The target is bacterial peptide deformylase, the enzyme that removes the formyl group from the N-terminal methionine of newly made proteins.

Target sequence: MAILPIKKYPDLVLRERAKEVNKIKKRTISLINNMIETMLAKKGIGLAANQVGVLQRIIIVDVASLNGDREKAHERDLIVLINPEILFQEGETMAEEGCLSFPKIMGKIKRAWKIRVKGLNINGEEVEIEATNWPARVFSHEIDHLNGVLFIDRMDKETKEAIKDQLGMLKKKNQRDEV

Starting minibinder, 72 residues: MSYEAKIKSIEYLKDKFEVAVLLIEKDDDGDPVGTFSGVLEGKRKDGDNEEKVEKFVKKNLKKIIKAYKKNQ

Predicted structure:
């Protein structure tokens, strides 16, 4: 198991659409285990494979931290979804989001209050999860990553203007490598 | 293992061009397993349109792969 490098904005991979996982292989499980270790080491509550530079439709979410008990996190409460698909969305909430790919940047994002998501677990079994409030927000955020959608894309103009200088500094810091 | 290089943007300057490239590493089943983001620079005459830039990137594929492996 290894800590994977987190890809930071404006890395090109963050704008890619991740590919469906058609077969769960030993390498798939190794990736998931490494993503979990990486998320926990970086104190994140969600992670998408795009963020570690692997374009596979895989997300992880720490549910125990999100159900109003943010002071407790257990590895057993981690949800892994392969090929997640939102079946249903309801309501709206507004809250601050951050992202491991955008260090020190926060902003208010509107999300559905409730979602229903289906996907595969690590055993390839279909599961459906209904989530509200904070867990719904994290699922929505991570699924966006799989489509190359970043939380800054969902900010209103006022919020985007407020973080403009921070975003510019991050972009300069993380300029792409010359080949 | 196989590699695909995707052109993400091209910036045309007076005497040069710059091309942002995403390299995707694929396993033997064709599944994406890693990526590398880089920028290539060339003389404007070698990349004054998209078609020429595509040829330039293909010509430099081994260089891009070498840069990726160095960052592993």
């Amino acid at each position: 198991m290894a800590i994977l490098p987190i890809k930071k904005y404006p890395d090109l991979v963050l704008r890619e659409r991740a590919k469906e996982v058609n077969k769960i292989k030993k390498r798939t499980i190794s990736l998931i285990n490494n993503m979990i270790e990486t998320m926990l080491a970086k104190k994140g509550i969600g992670l998408a494979a795009n963020q570690v530079g692997v374009l596979q439709r895989i997300i992880i979410v720490d549910v125990a931290s999100l159900n109003g008990d943010r002071e407790k996190a257990h590895e057993r409460d981690l949800i892994v979804l392969i090929n997640p698909e939102i079946l249903f969305q309801e309501g709206e909430t507004m809250a601050e989001e951050g992202c491991l790919s955008f260090p020190k940047i926060m902003g208010k994002i509107k999300r559905a209050w409730k979602i229903r998501v289906k996907g595969l677990n690590i055993n390839g079994e279909e599961v459906e999860i209904e989530a509200t409030n904070w867990p719904a927000r994290v699922f929505s955020h991570e699924i966006d990553h799989l489509n190359g959608v970043l939380f800054i894309d969902r900010m209103d103009k006022e919020t985007k203007e407020a973080i403009k200088d921070q975003l510019g500094m991050l972009k300069k810091k993380n300029q792409r490598d010359e080949v | 293992m196989s590699y695909e290089a995707k052109i993400k943007s091209i910036e045309y300057l007076k005497d040069k061009f710059e091309v942002a490239v995403l390299l995707i590493e694929k396993d033997d089943d064709g599944d994406p397993v890693g990526t590398f983001s880089g920028v290539l620079e060339g003389k404007r005459k070698d990349g004054d349109n998209e078609e020429k830039v595509e040829k330039f990137v293909k010509k430099n594929l081994k260089k891009i792969i070498k840069a990726y492996k160095k960052n592993q």

The target's site centers on a nonpolar patch of Leu12, Val13 and Leu55, bordered by Asp11 and Glu16. It also takes in the basic Lys19, Lys25 and Arg27 and the C-terminal tail, Arg176 to Val179. The binder meets it mainly with three strands and an acidic loop.

Each round applies two swaps to the parent, the best binder design so far. All structures and outcomes are computed predictions, not experimental measurements.

## Round 1: D29N and P32S

It seems from the prediction that D29N and P32S, placed in the starting design, are highly unfavorable to binding. In the parent, binder Asp29 forms a salt bridge with target Lys25, while Pro32 rests against target Lys19 and Leu55 and makes a backbone hydrogen bond to Gln56. The variant cannot be placed reliably. Lost charge, a more flexible loop or both may be responsible.

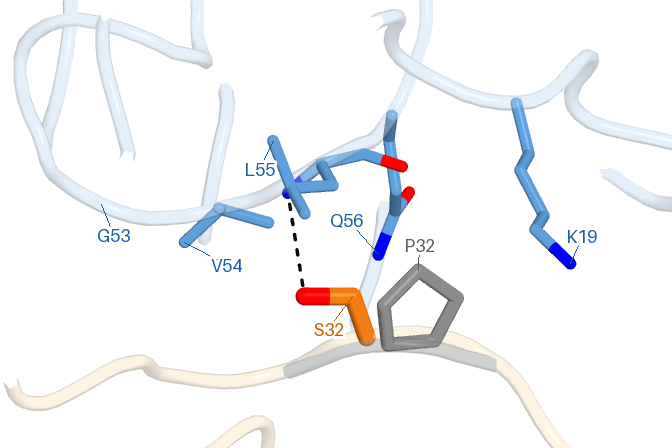
P32S is shown with target Lys19, Leu55 and Gln56, with the old side chain gray, the new one orange and target residues blue. Dashes in these pictures mark polar contacts in a single prediction; a bond that most other predictions lack is treated as absent in the text.

## Round 2: D27Q and L40V

Relative to the parent, the D27Q and L40V variant is predicted to bind far worse. Binder Asp27 pairs with target Lys25 and Arg27, whereas neutral glutamine only lies against Arg27. Shortening binder Leu40 removes its contact with target Val179, and binder Val39 loses a backbone hydrogen bond to target Asp177. New salt bridges from binder Asp29 and Asp31 to target Arg27 apparently do not compensate.

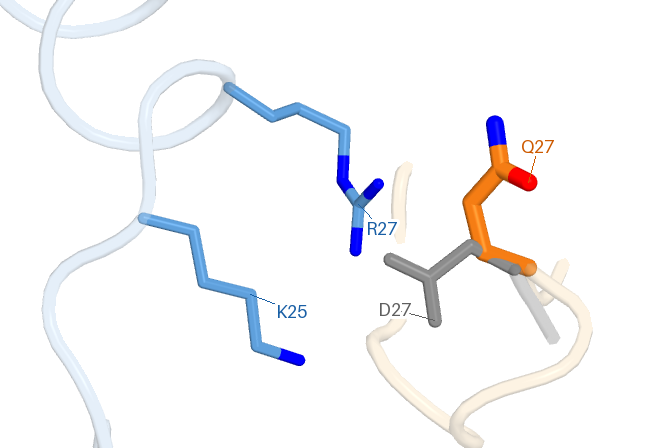
D27Q is shown with target Lys25 and Arg27.

## Round 3: K8Y and F36L

For the K8Y and F36L variant, the modelled strength of binding shrinks. Tyrosine keeps binder Lys8's contact with target Leu12 but replaces the salt bridge to Glu16 with a hydrogen bond, plausibly a weaker match for a carboxylate. Target Val179 loses both its marginal contact with binder position 36 and its packing with binder Lys63, so either swap could contribute.

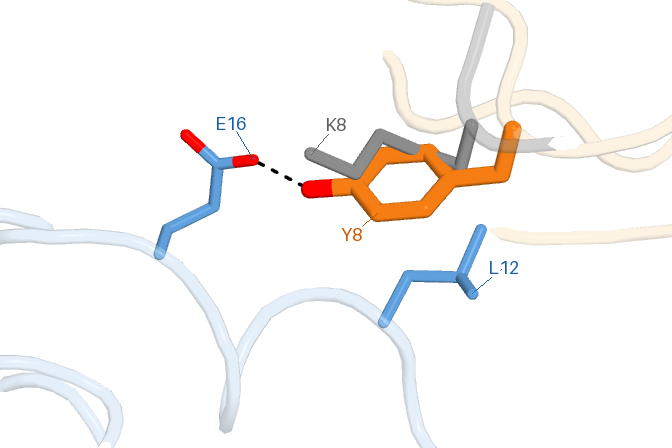
K8Y is shown with target Leu12 and Glu16.

## Round 4: P32A and I64E

The computed consequence of P32A and I64E for complex formation is a large loss. Alanine removes the binder's proline ring from target Lys19 and Leu55, and glutamate adds charge where binder Ile64 only grazes target Val179. No dependable complex emerges. This second loss involving Pro32 suggests that the ring matters, although I64E might also disturb the binder's helix.

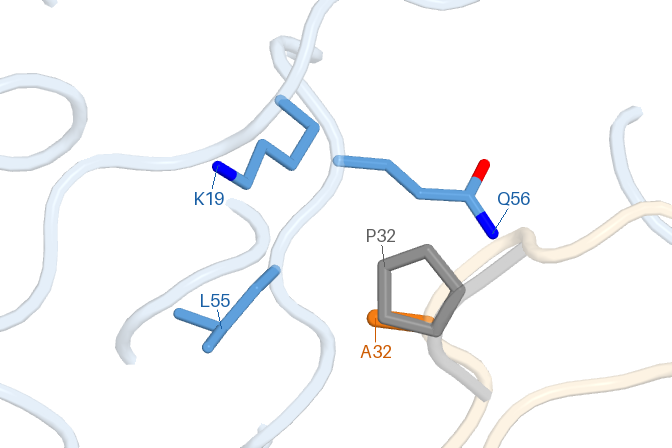
P32A is shown with target Lys19, Leu55 and Gln56.

## Round 5: V21L and T35L

V21L and T35L are expected to make the design a much poorer binder. Binder Thr35 sits against target Val13, Gly53 and Leu55, and hydrogen-bonds to the Gly53 backbone through both its main chain and its side chain. Leucine is bulkier and has no hydroxyl, which may explain why the variant's placement is uncertain. Binder Val21 merely brushes target Leu12, but its swap cannot be discounted.

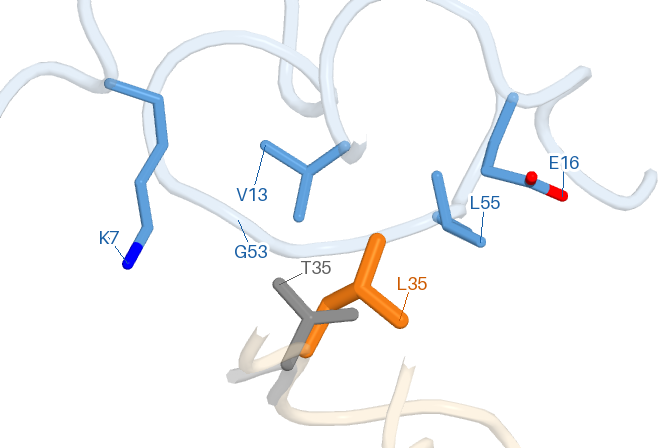
T35L is shown with target Val13, Gly53 and Leu55.

## Round 6: D27N and F36L

Placed in the parent, D27N and F36L seem strongly unfavorable to predicted binding. Asparagine keeps the shape of binder Asp27 without the charge that pairs with target Lys25 and Arg27, and no clear binding arrangement results. F36L, at the fringe of target Val179, accompanies a smaller loss in round 3, which points tentatively to the missing charge.

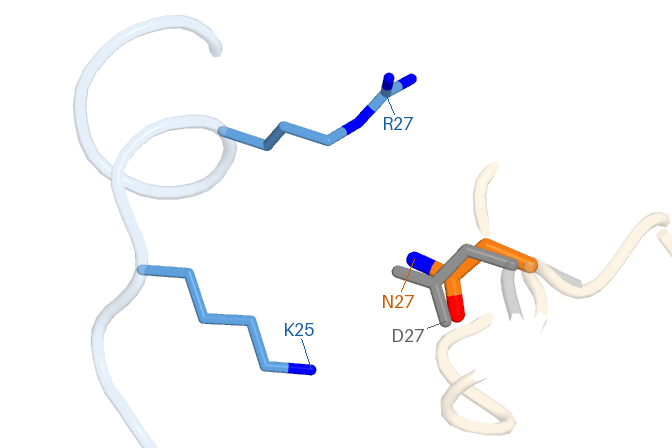
D27N is shown with target Lys25 and Arg27.

## Round 7: V39N and E41T

Relative to the parent, the V39N and E41T variant is predicted to bind better. Binder Asn39 keeps valine's backbone pairing with target Asp177 and Val179, while adding a hydrogen bond to Arg176 and packing against Glu178. Binder Thr41 hydrogen-bonds to target Glu178, where glutamate places a like charge. Binder Phe36 and Ala67 also close in on target Val179. Less repulsion and more hydrogen bonding probably both help. This variant becomes the parent.

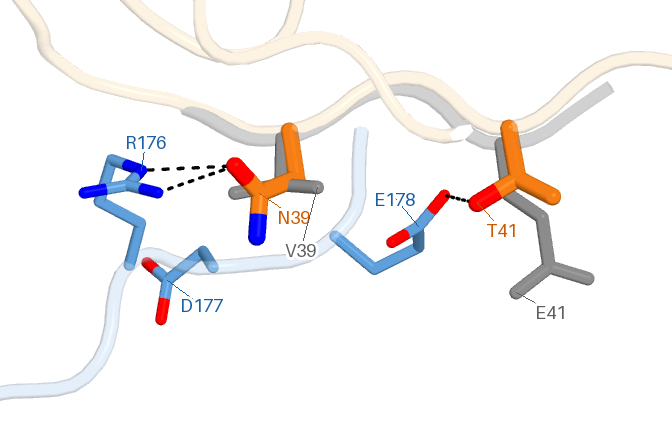
V39N and E41T are shown with target Arg176, Asp177 and Glu178.

## Round 8: L22K and A67S

With L22K and A67S, the computed strength of binding shrinks sharply. Binder Leu22, on the second strand, nestles against target Leu12, Val13 and Glu16, and binder Ala67 touches target Val179. The variant has no trustworthy bound structure. Both swaps bring polar groups to largely nonpolar contacts, and burying lysine's charge may be costly even beside Glu16.

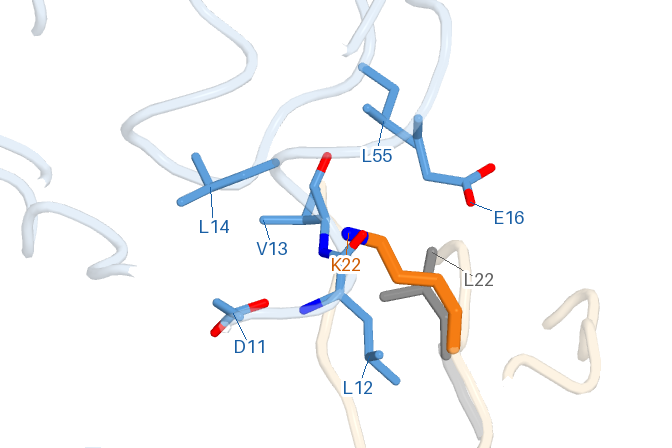
L22K, overlaid on the parent's pose, is shown with target Leu12, Val13, Glu16 and Leu55.

## Round 9: K8A and I24W

For K8A and I24W, the modelled effect on complex formation is a loss. Binder Ile24 contacts target Leu55, and tryptophan reaches Glu16 and Lys19 as well. Binder Ala8 still touches target Leu12 but forfeits the salt bridge to Glu16, and binder Ser37 loses its hydrogen bond to the Leu12 backbone. The extra packing may not repay these polar losses.

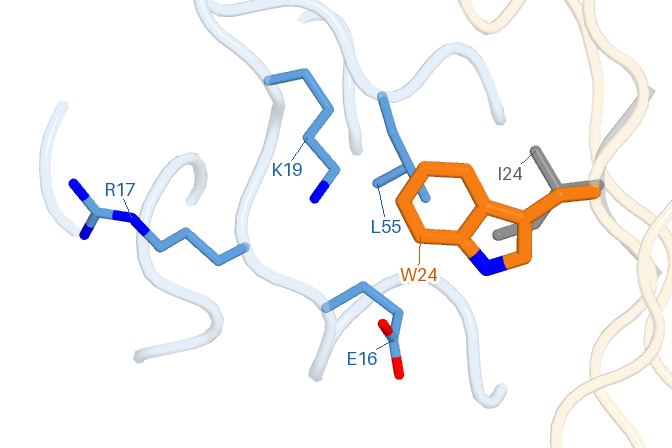
I24W is shown with target Glu16, Lys19 and Leu55.

## Round 10: D27H and A67E

D27H and A67E yield a far poorer predicted binder than the parent. Histidine removes the binder's negative charge facing target Lys25 and Arg27, while glutamate introduces one where binder Ala67 meets target Val179. Either could be disruptive, and the complex is too uncertain to show new contacts.

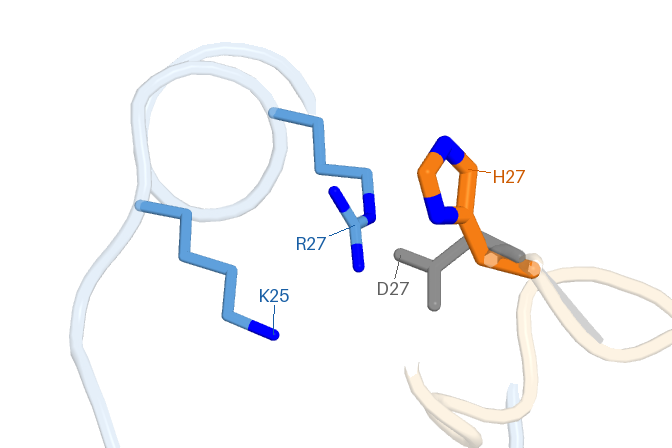
D27H is shown with target Lys25 and Arg27.

## Round 11: L22E and I64V

In the prediction, L22E and I64V appear very unfavorable to binding. No reliable arrangement is found, but glutamate in place of binder Leu22 would face the target's nonpolar Leu12 and Val13 and like-charged Glu16. That seems a likelier cause than trimming binder Ile64, which hardly reaches target Val179.

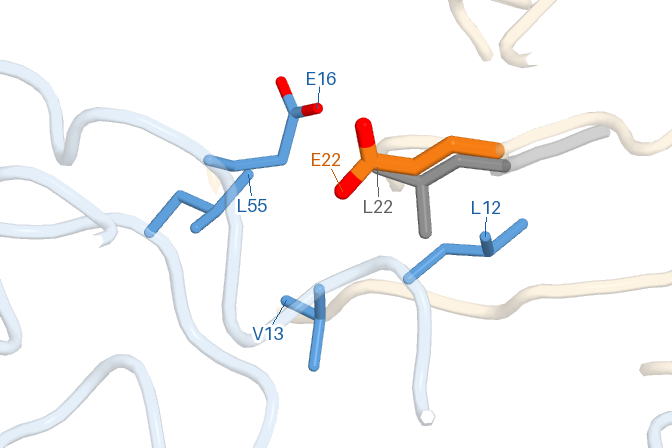
L22E, overlaid on the parent's pose, is shown with target Leu12, Val13, Glu16 and Leu55.

## Round 12: G38A and N71E

Relative to the parent, the G38A and N71E variant is expected to bind better. Binder Gly38 only skims the target's tail, whereas alanine packs against Val179 and may stiffen the strand. In exchange, Val179 loses packing with binder Phe36 and a hydrogen bond from binder Lys63. Binder position 71 goes from slight contact with target Asp177 to a close like charge, so G38A is the more plausible contributor, though it is not tested alone. Both swaps carry forward.

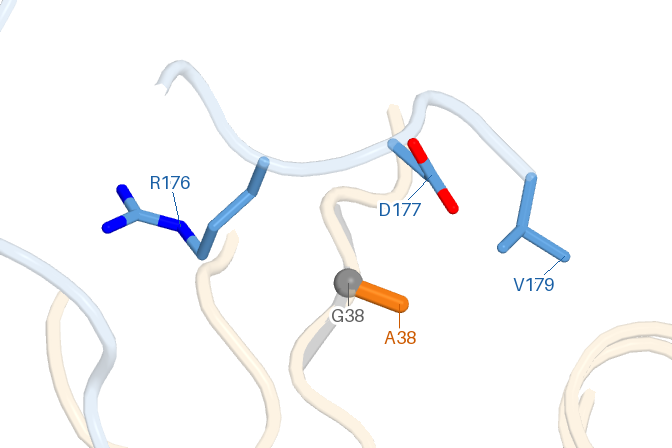
G38A is shown with target Arg176, Asp177 and Val179.

## Round 13: E18K and K63R

For the E18K and K63R variant, predicted binding weakens. Binder position 18 makes no lasting target contact with either side chain. Binder Arg63 keeps lysine's packing against target Val179 and adds a hydrogen bond to its backbone, while binder Ala20 loses contact with target Arg176. These small changes do not clearly explain the decline.

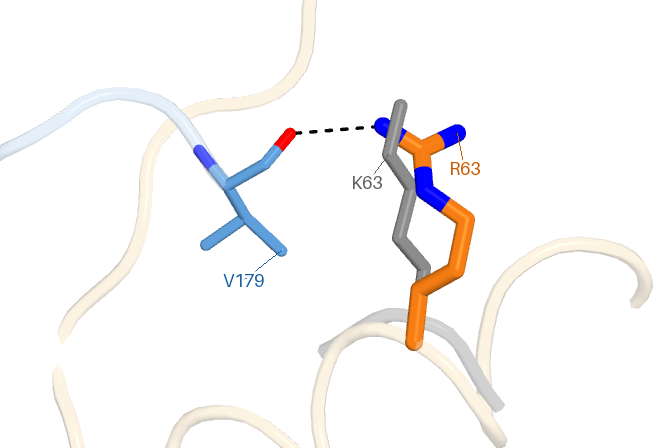
K63R is shown with target Val179.

## Round 14: E18K and K55A

The computed consequence of E18K and K55A for complex formation is a loss. Neither binder position consistently touches the target before or after, so contacts offer no explanation. E18K is shared with round 13, raising the possibility of an effect on the binder's fold or on longer-range electrostatics.

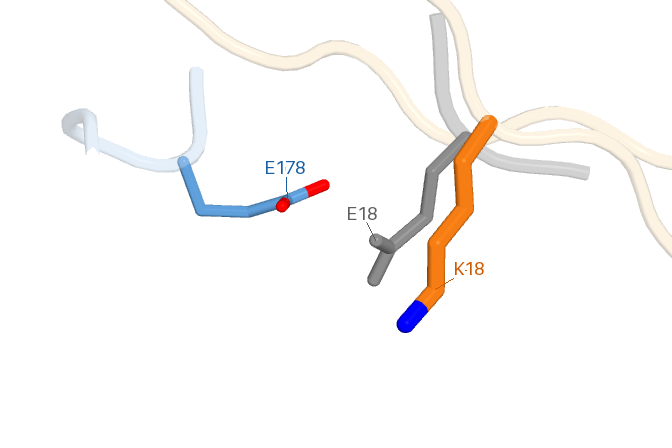
E18K is shown with target Glu178.

## Round 15: L22F and D31G

L22F and D31G are predicted to make the design a much weaker binder. Phenylalanine is nonpolar but may be too large for binder Leu22's place against target Leu12, Val13 and Glu16. Glycine removes the carboxylate through which binder Asp31 pairs with target Lys19 and Lys25, and may loosen the loop. The variant's placement is unresolved, and the two effects cannot be separated.

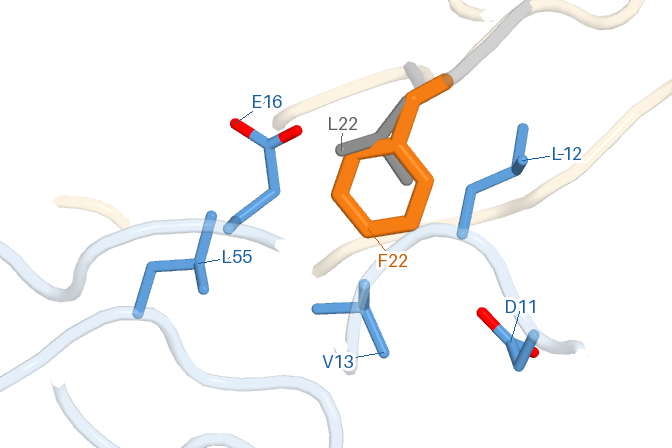
L22F, overlaid on the parent's pose, is shown with target Leu12, Val13, Glu16 and Leu55.

## Round 16: S9E and F36M

Placed in the parent, S9E and F36M seem largely inconsequential for modelled binding. Binder Glu9 turns serine's faint contact with target Arg176 into a salt bridge. Binder Met36, like phenylalanine, only grazes target Val179, and binder Lys63 regains its hydrogen bond to that residue's backbone. The new polar contacts may do little more than repay the cost of displacing water.

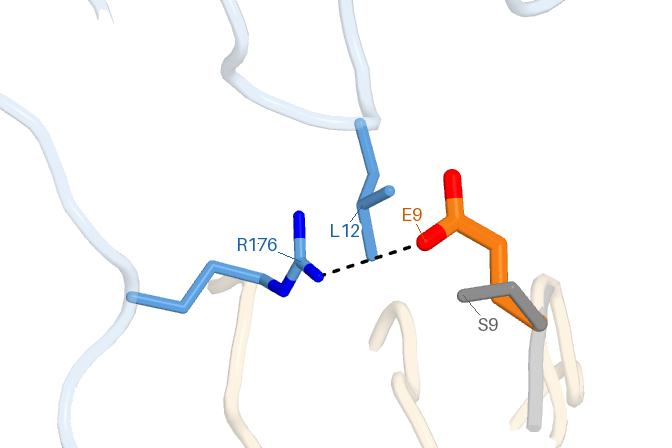
S9E is shown with target Leu12 and Arg176.

## Round 17: L22Q and K63H

Relative to the parent, the L22Q and K63H variant is predicted to bind far worse. Glutamine puts a polar amide where binder Leu22 meets target Leu12, Val13 and Glu16, and histidine replaces the binder lysine lying along target Val179. No convincing complex forms. As with the other Leu22 swaps, losing leucine's close nonpolar fit is a likely cause, though K63H may contribute.

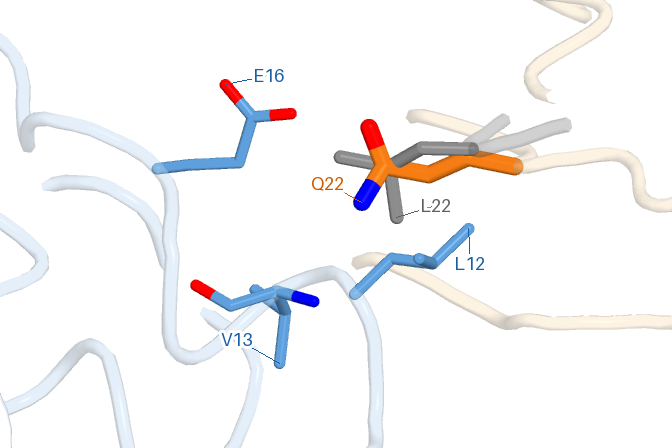
L22Q is shown with target Leu12, Val13 and Glu16.

## The final design

The best design is the round 12 variant, which carries G38A, V39N, E41T and N71E. It is predicted to bind far better than the starting design, and its interface is modelled with confidence.

Final sequence: MSYEAKIKSIEYLKDKFEVAVLLIEKDDDGDPVGTFSANLTGKRKDGDNEEKVEKFVKKNLKKIIKAYKKEQ

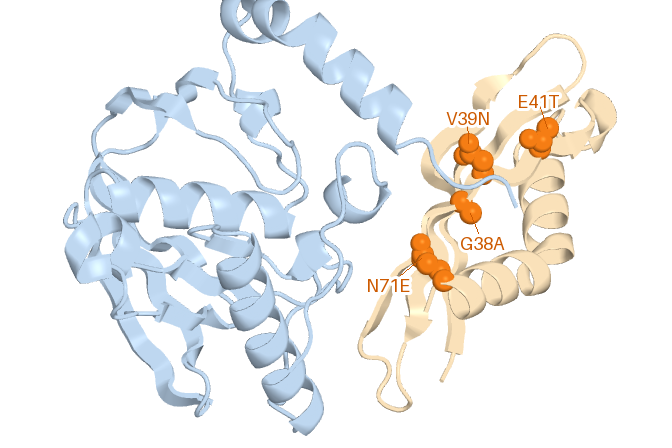
The final complex is shown with the target pale blue, the binder pale orange and the side chains that differ from the start as orange spheres.

## What the target wants from a binder

Because all swaps come in pairs, preferences at single positions are inferences. Over the target's Leu12, Val13 and Leu55, the predictions favor medium-sized aliphatic side chains at binder Leu22 and Ile24, with the small Thr35 hydrogen-bonding to target Gly53. At the rim, they favor a positive binder Lys8, which joins Lys6 in pairing with target Glu16. Facing target Lys19, Lys25 and Arg27, they favor an acidic binder loop that retains Asp27, Asp29, Asp31 and the rigid Pro32.

Both gains arise along the target's tail. There the predictions favor a binder strand that keeps its backbone pairing and offers compact side chains: Ala38 against target Val179, and the neutral, polar Asn39 and Thr41 toward target Arg176 and Glu178.

The predictions disfavor variants with charged, polar or aromatic replacements for binder Leu22, a less acidic loop, leucine at position 35 or lysine at position 18. Added contacts alone do not ensure better predicted binding, particularly when existing ones are given up.